# Designing a minibinder against a Pseudomonas PLAT domain-containing protein

The target is a PLAT domain-containing protein from Pseudomonas, possibly a single domain of it.

Target sequence: MTMSRQHSPSATGTITVYEKVGNEGGGDSKALIVEGAGSDKRQVLEMGDFSARKIHMINIPSATTIELQSKAMEGGTPKWWIKLKTTHAPSDLDQHDIDQYVNRNGKGSFIPTALGILVVDKSENPATRDSLGKIIVQTSAGRRPTTE

Starting binder, 66 residues: SDDDEYQRRLSRNILRYFRSLLRQGASVAELREALEFFEDFLEDDPQAAELLRQLRRMLEEYERRQ

Co-folded model of the target and the binder:
């Protein structure tokens, strides 16, 4: 291996959450601009009082870890959580209900309405509607140097 | 055990995903990047060696046909 590959941040990745699209049309949204591949950044989007119903991911770099955690805690741990890993450059997740994504996709499966989104692990408790508390994103450190 | 079942399910799903990329006509570069991801993701999994060999063979054959 004669060179370390530098990633070019040519595309902007975003994770957007939306309130219920109500009877009168669109609710508010909240977004995280995901850093480029190789940036080795931990980014957190806190919901606070935002009542996130739906999630949409666009142009997420590969090898990115994305964890969703409930607002509610149980013994110091989020009551529900799911850990995702992106496997495609770029990876996408269609806009749909957060609780459905968490509850309908088991550990070790690829989400069917996505490109390159693998469920790495999740809590035993199901996600409840409108209960997301935060999103944690960890981008890759870039191509790992060989240890040989 | 439950870990063995998980590993078999994970391997099956990874293989299915890789095959779907091939069927969709993904570029060699896209497939190589996916393979590199799985090599890193499964680095410490001794049960993944056969899967990784199979993925490598599939990519090599695909490259020859380009």
């Amino acid at each position: 291996m004669t060179m370390s590959r530098q990633h070019s941040p040519s595309a902007t990745g975003t994770i957007t959450v939306y309130e219920k699209v109500g009877n009168e049309g669109g609710g508010d949204s909240k977004a995280l601009i995901v850093e480029g591949a190789g940036s080795d950044k931990r980014q957190v989007l806190e919901m606070g009082d935002f009542s996130a119903r739906k999630i949409h991911m666009i142009n997420i770099p590969s090898a990115t870890t994305i964890e969703l955690q409930s607002k509610a805690m149980e013994g110091g741990t989020p009551k529900w959580w799911i850990k995702l890993k992106t496997t495609h450059a770029p990876s996408d997740l269609d806009q749909h209900d957060i609780d459905q994504y968490v509850n309908r996709n088991g550990k070790g499966s690829f989400i069917p309405t996505a490109l390159g989104i693998l469920v790495v692990d999740k809590s035993e408790n199901p996600a409840t509607r409108d209960s997301l508390g935060k999103i944690i994103v960890q981008t890759s450190a870039g191509r790992r140097p060989t240890t040989e | 055990s439950d870990d063995d079942e998980y590993q078999r399910r994970l391997s099956r799903n990874i293989l299915r995903y890789f095959r779907s990329l091939l069927r969709q006509g993904a570029s060699v570069a896209e497939l190589r990047e996916a393979l590199e991801f799985f090599e890193d993701f499964l680095e410490d999994d001794p049960q993944a060696a056969e899967l990784l060999r199979q993925l490598r063979r599939m990519l090599e054959e695909y490259e020859r046909r380009q």

The target's site combines strand residues, including Ala63, Lys85, Leu118 and Val120, with loops carrying Ser62, Thr87 to Pro90, Lys107 to Phe110, Leu115, Gly116 and Arg143.

All structures and outcomes here are computed predictions, not measurements, and real binding may differ. Each variant edits the best binder so far, called the template. The first template is the starting design, which has no reliable placement on the target.

## 1. L21D

Binder Leu21, in helix 1, has no assignable target partners to begin with. Checked in silico, L21D looks like a downgrade. The variant also lacks a reliable placement, so contacts cannot explain the result, though aspartate is generally a poor helix former.

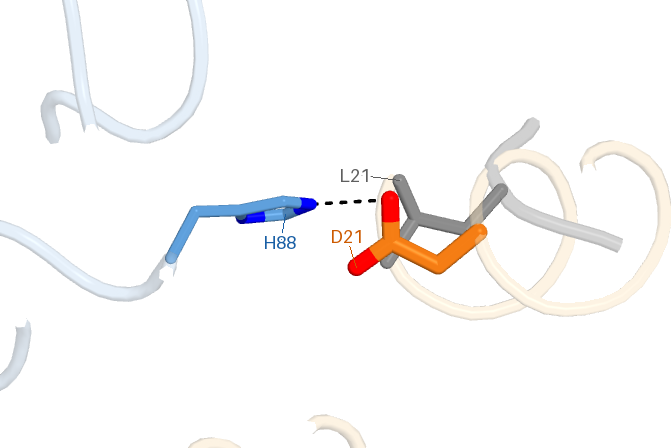
L21D near target His88, with the old side chain gray, the new one orange and target residues blue. Throughout, dashed lines are the polar contacts of just the one model drawn; a bond that most other predictions lack is treated as absent in the text.

## 2. E30Q

Binder Glu30, in helix 2 and likewise without known partners, becomes its neutral amide. Incorporating E30Q is predicted to boost affinity greatly. The binder now takes a defined position, with Gln30 grazing target His88, Ala89, Pro90 and Leu115. Since the shape hardly changes, the likely benefit is removing a negative charge beside this largely nonpolar patch. E30Q enters the template.

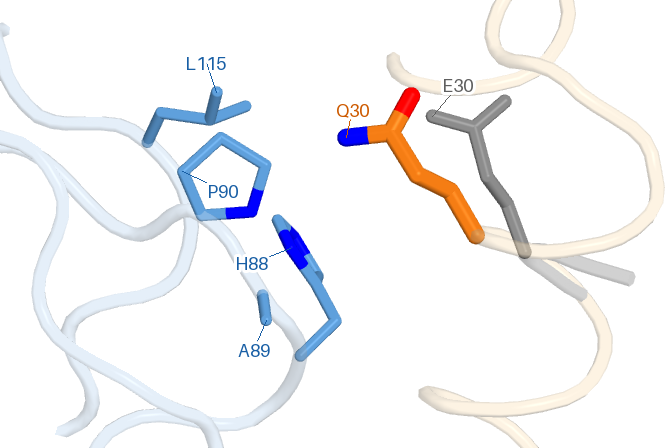
E30Q with target His88, Ala89, Pro90 and Leu115.

## 3. A26V

Ala26 sits in a binder loop and makes no lasting target contact. Carrying A26V, the binder forms a predicted interaction that roughly matches the template's. Valine also stays off the target. A salt bridge from binder Glu36 to target Arg143 disappears, suggesting that it contributes little. The template is unchanged.

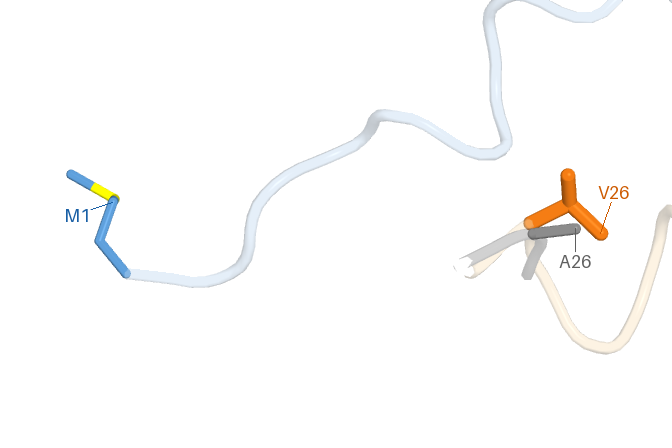
A26V with target Met1.

## 4. Y17Q and A26Y

Consider Y17Q together with the loop edit A26Y. Binder Tyr17, in helix 1, lies against target His88, Phe110 and Gly116, hydrogen bonding to His88 and the Gly116 backbone, while binder Ala26 has no steady partner. The pair badly hurts predicted binding, and the binder can no longer be placed reliably. Losing the well-connected tyrosine is the likelier cause, but the edits are not separated.

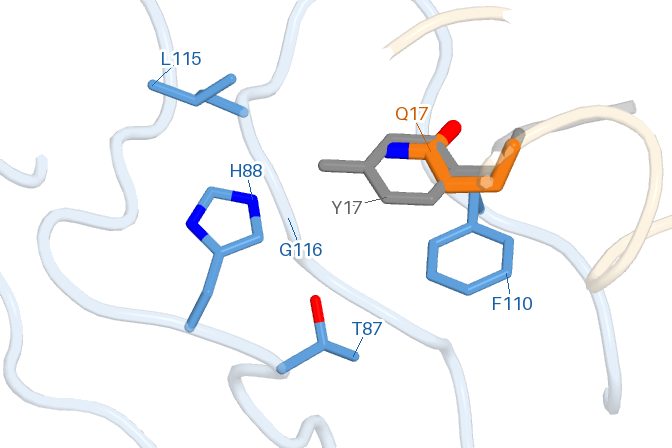
Y17Q with target Thr87, His88, Phe110 and Gly116.

## 5. Y17R and L21V

Both edits fall in helix 1, where Tyr17 supplies its ring and hydrogen bonds and Leu21 brushes target His88 and Leu115. In silico, the pair looks like a large downgrade. No dependable complex remains. Arginine may be a poor substitute for an aromatic ring here, and beta-branched valine may weaken the helix.

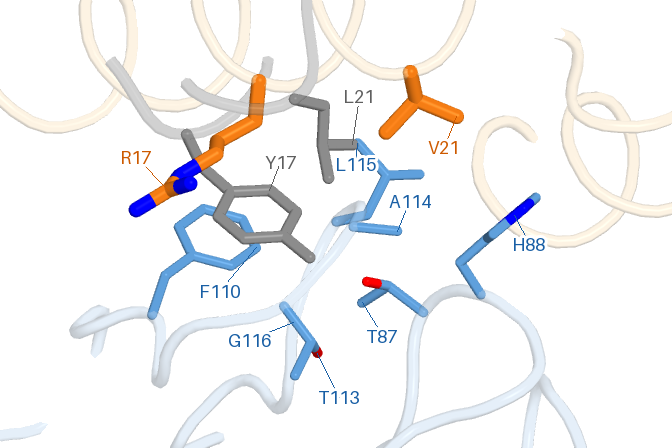
Y17R and L21V with target His88, Phe110, Leu115 and Gly116.

## 6. L21M

Binder Leu21, in only glancing contact with target His88 and Leu115, becomes methionine. Incorporating L21M is expected to raise affinity. Met21 rests against His88, probably because its longer, unbranched chain reaches the ring while remaining nonpolar and comfortable in a helix. The template now carries E30Q and L21M.

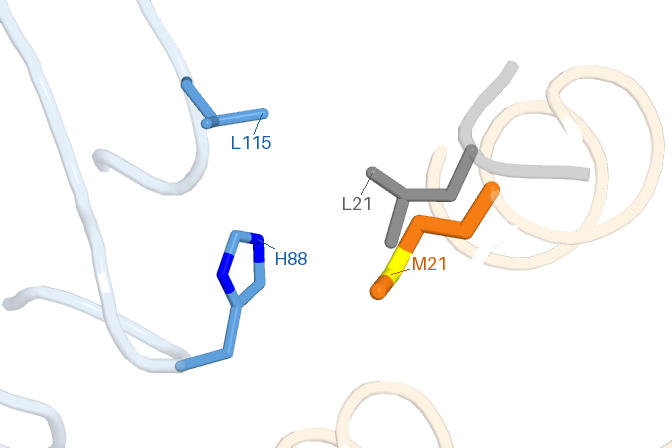
L21M with target His88 and Leu115.

## 7. E33A and F37Y

In helix 2, binder Glu33 contacts target Ser62 and His88 and hydrogen bonds to Ser62 and the Ala89 backbone. Binder Phe37 covers target Ala63, Lys85 and Thr87. With both edits, the modelled interaction is far weaker than the template's, and the binder loses its defined position. Alanine cannot make those hydrogen bonds, and the added hydroxyl may crowd the strands. Either edit could be responsible.

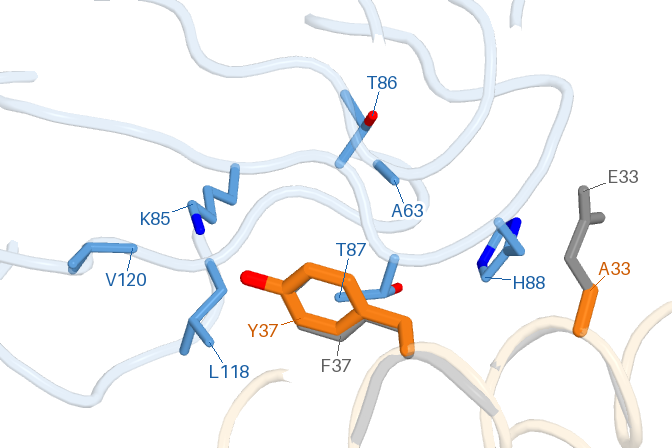
F37Y and E33A laid onto the template's pose, with target Ala63, Lys85, Thr87 and His88.

## 8. Y17F and E33D

Now take two conservative edits. Y17F removes the hydroxyl that bonds to target His88 and Gly116, and E33D shortens the side chain that bonds to target Ser62 and Ala89. Together they sharply hurt predicted binding.

Phe17 lies against target Thr87, His88, Phe110 and Gly116, and Asp33 just skims Ser62 and Thr87, but neither keeps its hydrogen bonds, a plausible cause of the drop. Binder Asn13 gains contact with target Phe110, while binder Phe37 leaves target Ala63.

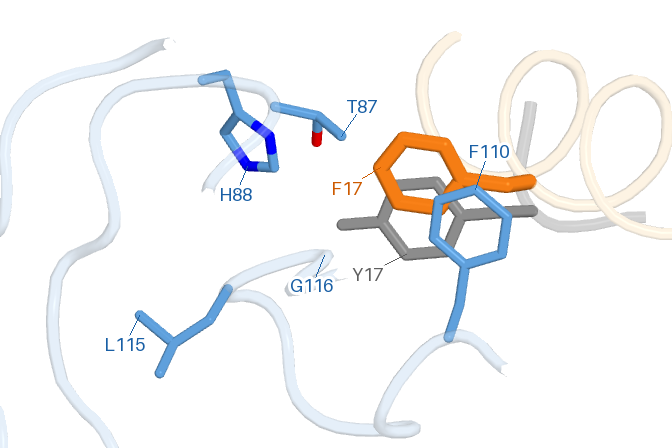
Y17F with target Thr87, His88, Phe110 and Gly116.

## 9. F41E

Binder Phe41, in helix 2, lies across target Lys85, Leu118 and Val120. Checked computationally, F41E looks like a step down. Glu41 forms a salt bridge with Lys85 but gives up Leu118 and Val120. The charge pair apparently does not repay the lost cover over these hydrophobic strand residues.

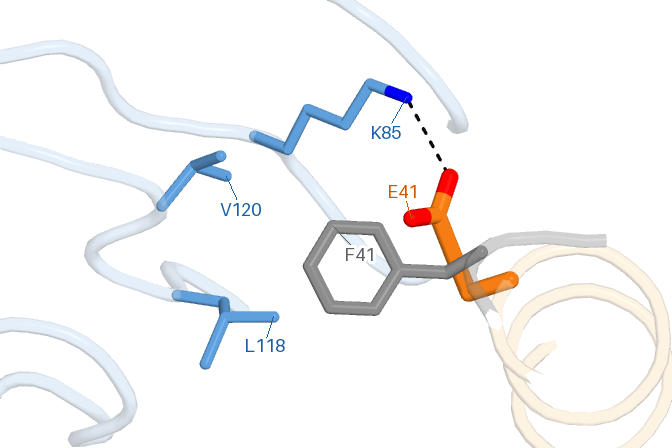
F41E with target Lys85, Leu118 and Val120.

## 10. Q24A

Binder Gln24, late in helix 1, has no persistent target partner. Incorporating Q24A is predicted to leave affinity about the same. Ala24 has no partner either, which fits a position outside the interface. Binder Gln30 gains packing and a hydrogen bond with target His88, to no clear benefit, and the edit is not kept.

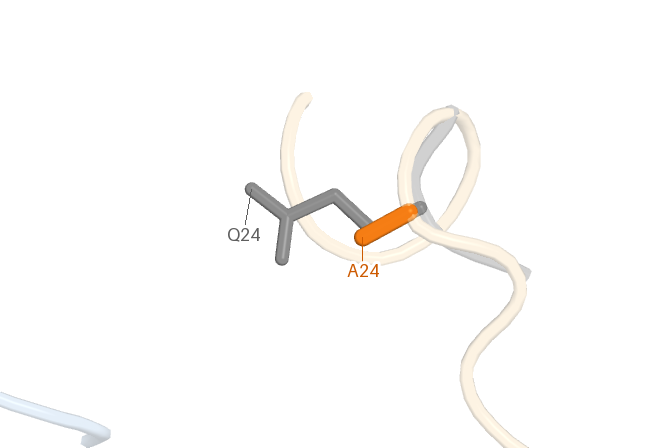
Q24A, with no target residue close enough to draw.

## 11. Y17F

Here Y17F stands alone. Binder Tyr17 rests on target Phe110 and Gly116 and hydrogen bonds to His88 and the Gly116 backbone. Carrying Y17F, the binder forms a weaker predicted interaction than the template does.

The ring keeps its packing, but both hydrogen bonds go, so the hydroxyl itself seems to matter. New contacts from binder Asn13 to target Phe110 and from binder Gln30 to target His88 do not compensate.

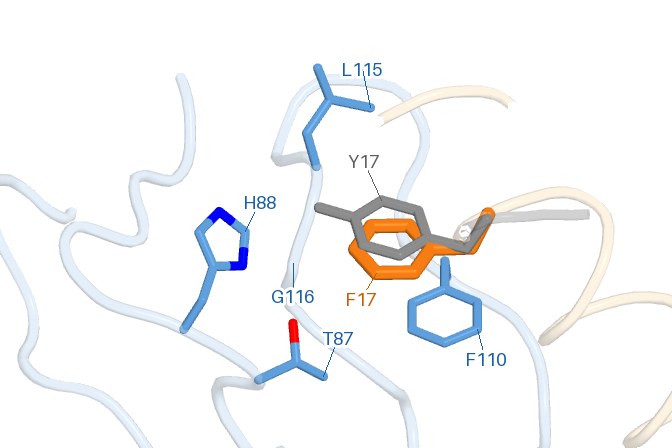
Y17F with target His88, Phe110, Leu115 and Gly116.

## 12. F41V

Turn to F41V, which puts a small hydrophobic side chain in place of the ring covering target Lys85, Leu118 and Val120. It greatly hurts modelled binding.

Val41 has no lasting target contact, and binder Ile14, Phe37 and Phe38 lose their packing on target Phe110, Ala63 and Thr87, respectively. Binder Arg9 does gain a hydrogen bond to the target Lys107 backbone. Valine is probably too short, and the wider losses suggest that Phe41 helps seat both helices.

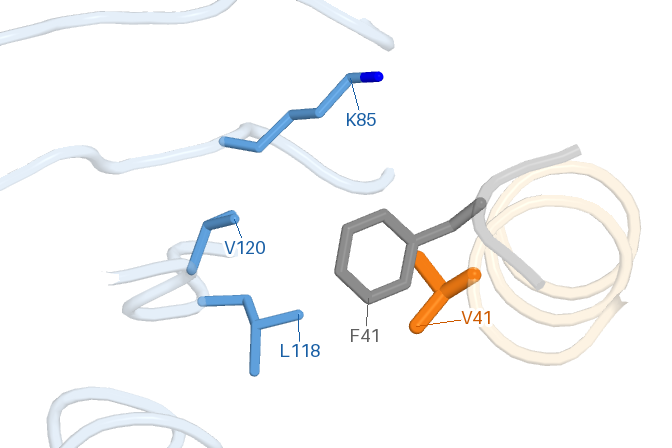
F41V with target Lys85, Leu118 and Val120.

## 13. E33H

Histidine replaces binder Glu33, which contacts target His88 and bonds to Ser62 and the Ala89 backbone. In silico, E33H looks like a major downgrade. The binder has no trustworthy placement afterwards. A bulky, mostly neutral ring probably cannot reproduce the reach and hydrogen bond geometry of glutamate.

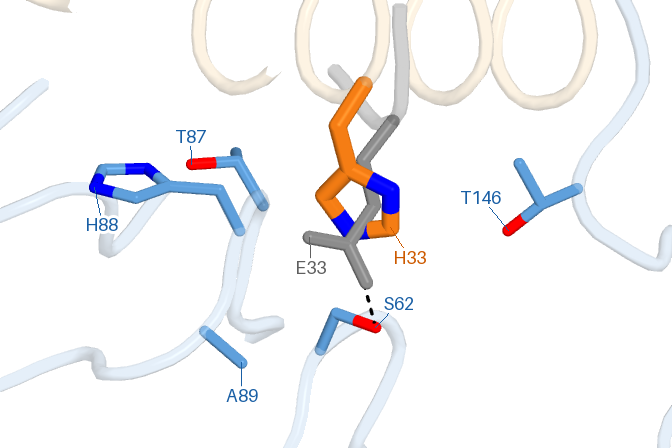
E33H with target Ser62, Thr87, His88 and Ala89.

## 14. R9D

Binder Arg9, in helix 1, only grazes target Lys107. Incorporating R9D is expected to reduce affinity steeply. Despite its opposite charge, Asp9 makes no steady contact with the lysine, and binder Tyr6 loses its packing on target Gly108. Aspartate may destabilize the helix, especially so near the binder's acidic N-terminus.

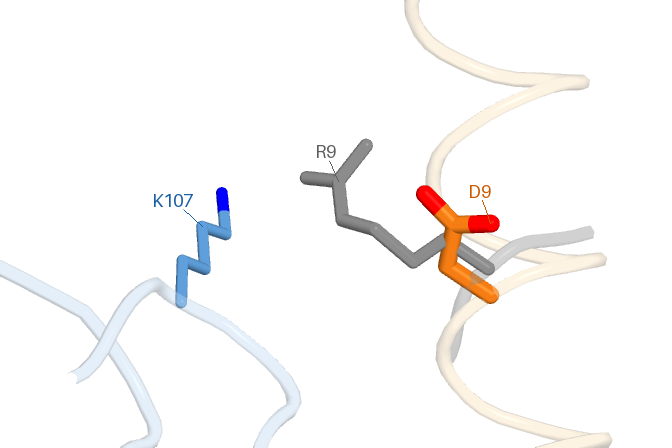
R9D with target Lys107.

## 15. Y17F and F41E

This variant removes both the hydroxyl bonded to target His88 and Gly116 and the ring lying on target Lys85, Leu118 and Val120. Its computed interaction is far weaker than the template's.

Phe17 keeps only its packing, while Glu41 lies against target Lys85 and forms a salt bridge with it. Binder Asn13 and Gln30 gain the same contacts as with Y17F alone. Each edit is unfavorable singly, and their costs appear to accumulate.

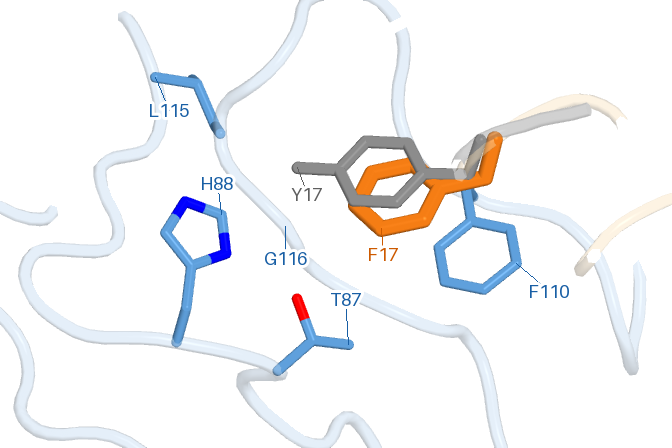
Y17F with target Thr87, His88, Phe110 and Gly116.

## 16. R9L and D45K

Consider R9L with D45K. Binder Arg9 lightly touches target Lys107, and Asp45, in a binder loop, has no steady partner. The pair helps predicted binding, and both edits join the template.

Leu9 still only grazes Lys107, and Lys45 stays off the target. Elsewhere, binder Tyr17 and Gln30 settle against target His88, with Gln30 adding a hydrogen bond. The effect may be indirect, through helix stability or charge balance, and neither edit can be credited alone.

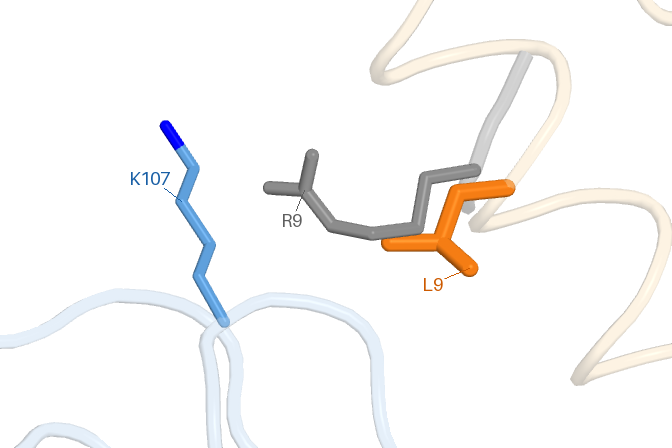
R9L with target Lys107.

## 17. E36R

Binder Glu36, in helix 2, has no lasting target contact in this template. Checked in silico, E36R looks like a wash. Arg36 lies against target Arg143 and hydrogen bonds to target Thr146 and the Arg144 backbone. These gains may be offset by repulsion from Arg143 and by the loss of the bond from binder Gln30 to target His88. The template keeps Glu36.

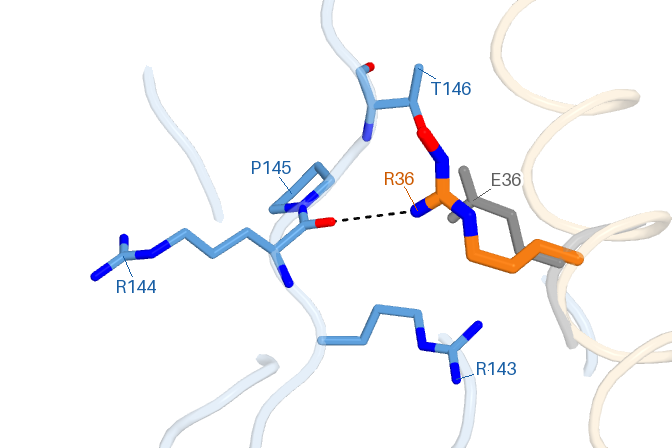
E36R with target Arg143, Arg144, Pro145 and Thr146.

## 18. E43A

Glu43 lies in a binder loop without a steady target partner. Incorporating E43A is not expected to alter affinity appreciably. Alanine is equally uninvolved, so this side chain probably matters little to the interface. The edit is not carried forward.

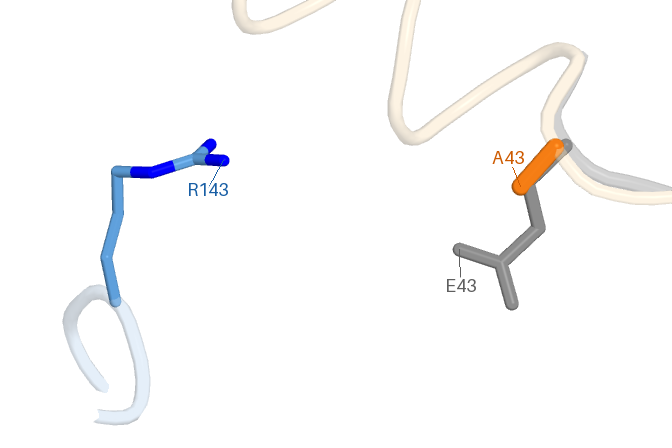
E43A with target Arg143.

## 19. Y6E and E36R

Binder Tyr6, early in helix 1, rests on target Lys107 and Gly108, while binder Glu36 has no steady partner. Carrying both edits, the binder forms a weaker predicted interaction than the template does.

Glu6 keeps contact with Lys107 and adds a salt bridge but loses Gly108, and Arg36 sits near the like charge of target Arg143. Binder Glu33 gains packing on target Ala89, while binder Tyr17 loses its packing on target His88. Since E36R alone is about neutral, losing the Tyr6 ring is the likelier cause.

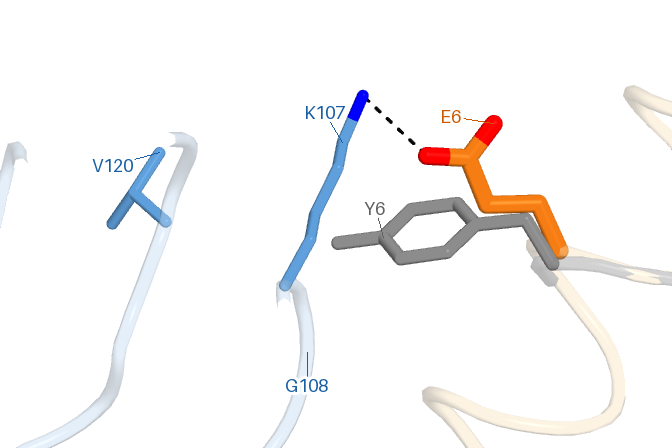
Y6E with target Lys107, Gly108 and Val120.

## The final design and what the target wants

The best design is variant 16, which carries R9L, L21M, E30Q and D45K. It is predicted to bind far better than the start, with a confidently modelled interface.

Final sequence: SDDDEYQRLLSRNILRYFRSMLRQGASVAQLREALEFFEDFLEDKPQAAELLRQLRRMLEEYERRQ

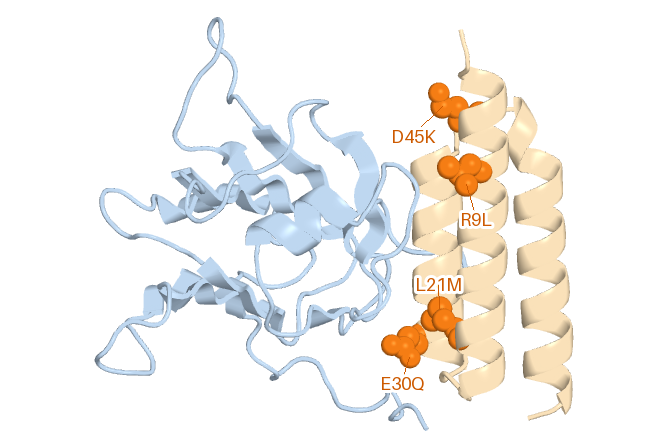
The final complex, with the target pale blue, the binder pale orange and the side chains that differ from the start as orange spheres.

The predictions favor a binder that surrounds target His88 from two helices. Helix 1 offers Tyr17, whose ring packs and whose hydroxyl bonds to His88 and the target Gly116 backbone, along with a flexible, nonpolar Met21. Helix 2 offers a neutral Gln30, Ala34 and a Glu33 long enough to bond to the target Ala89 backbone.

Over the target's strands, the predictions favor large aromatic side chains, most clearly binder Phe41 on Lys85, Leu118 and Val120, with binder Phe37 alongside. Binder Tyr6, Leu10, Asn13, Ile14 and Phe38 line the target loop from Lys107 to Phe110, and binder Asp40 forms a salt bridge with target Arg143. Apart from Tyr6, these last positions are never edited, so their roles rest on modelled contacts alone.

The predictions disfavor aspartate at binder positions 9 and 21, glutamate at 30, histidine at 33, valine at 41 and any loss of the Tyr17 hydroxyl. They also argue against trading a well-packed aromatic ring for a salt bridge to a target lysine.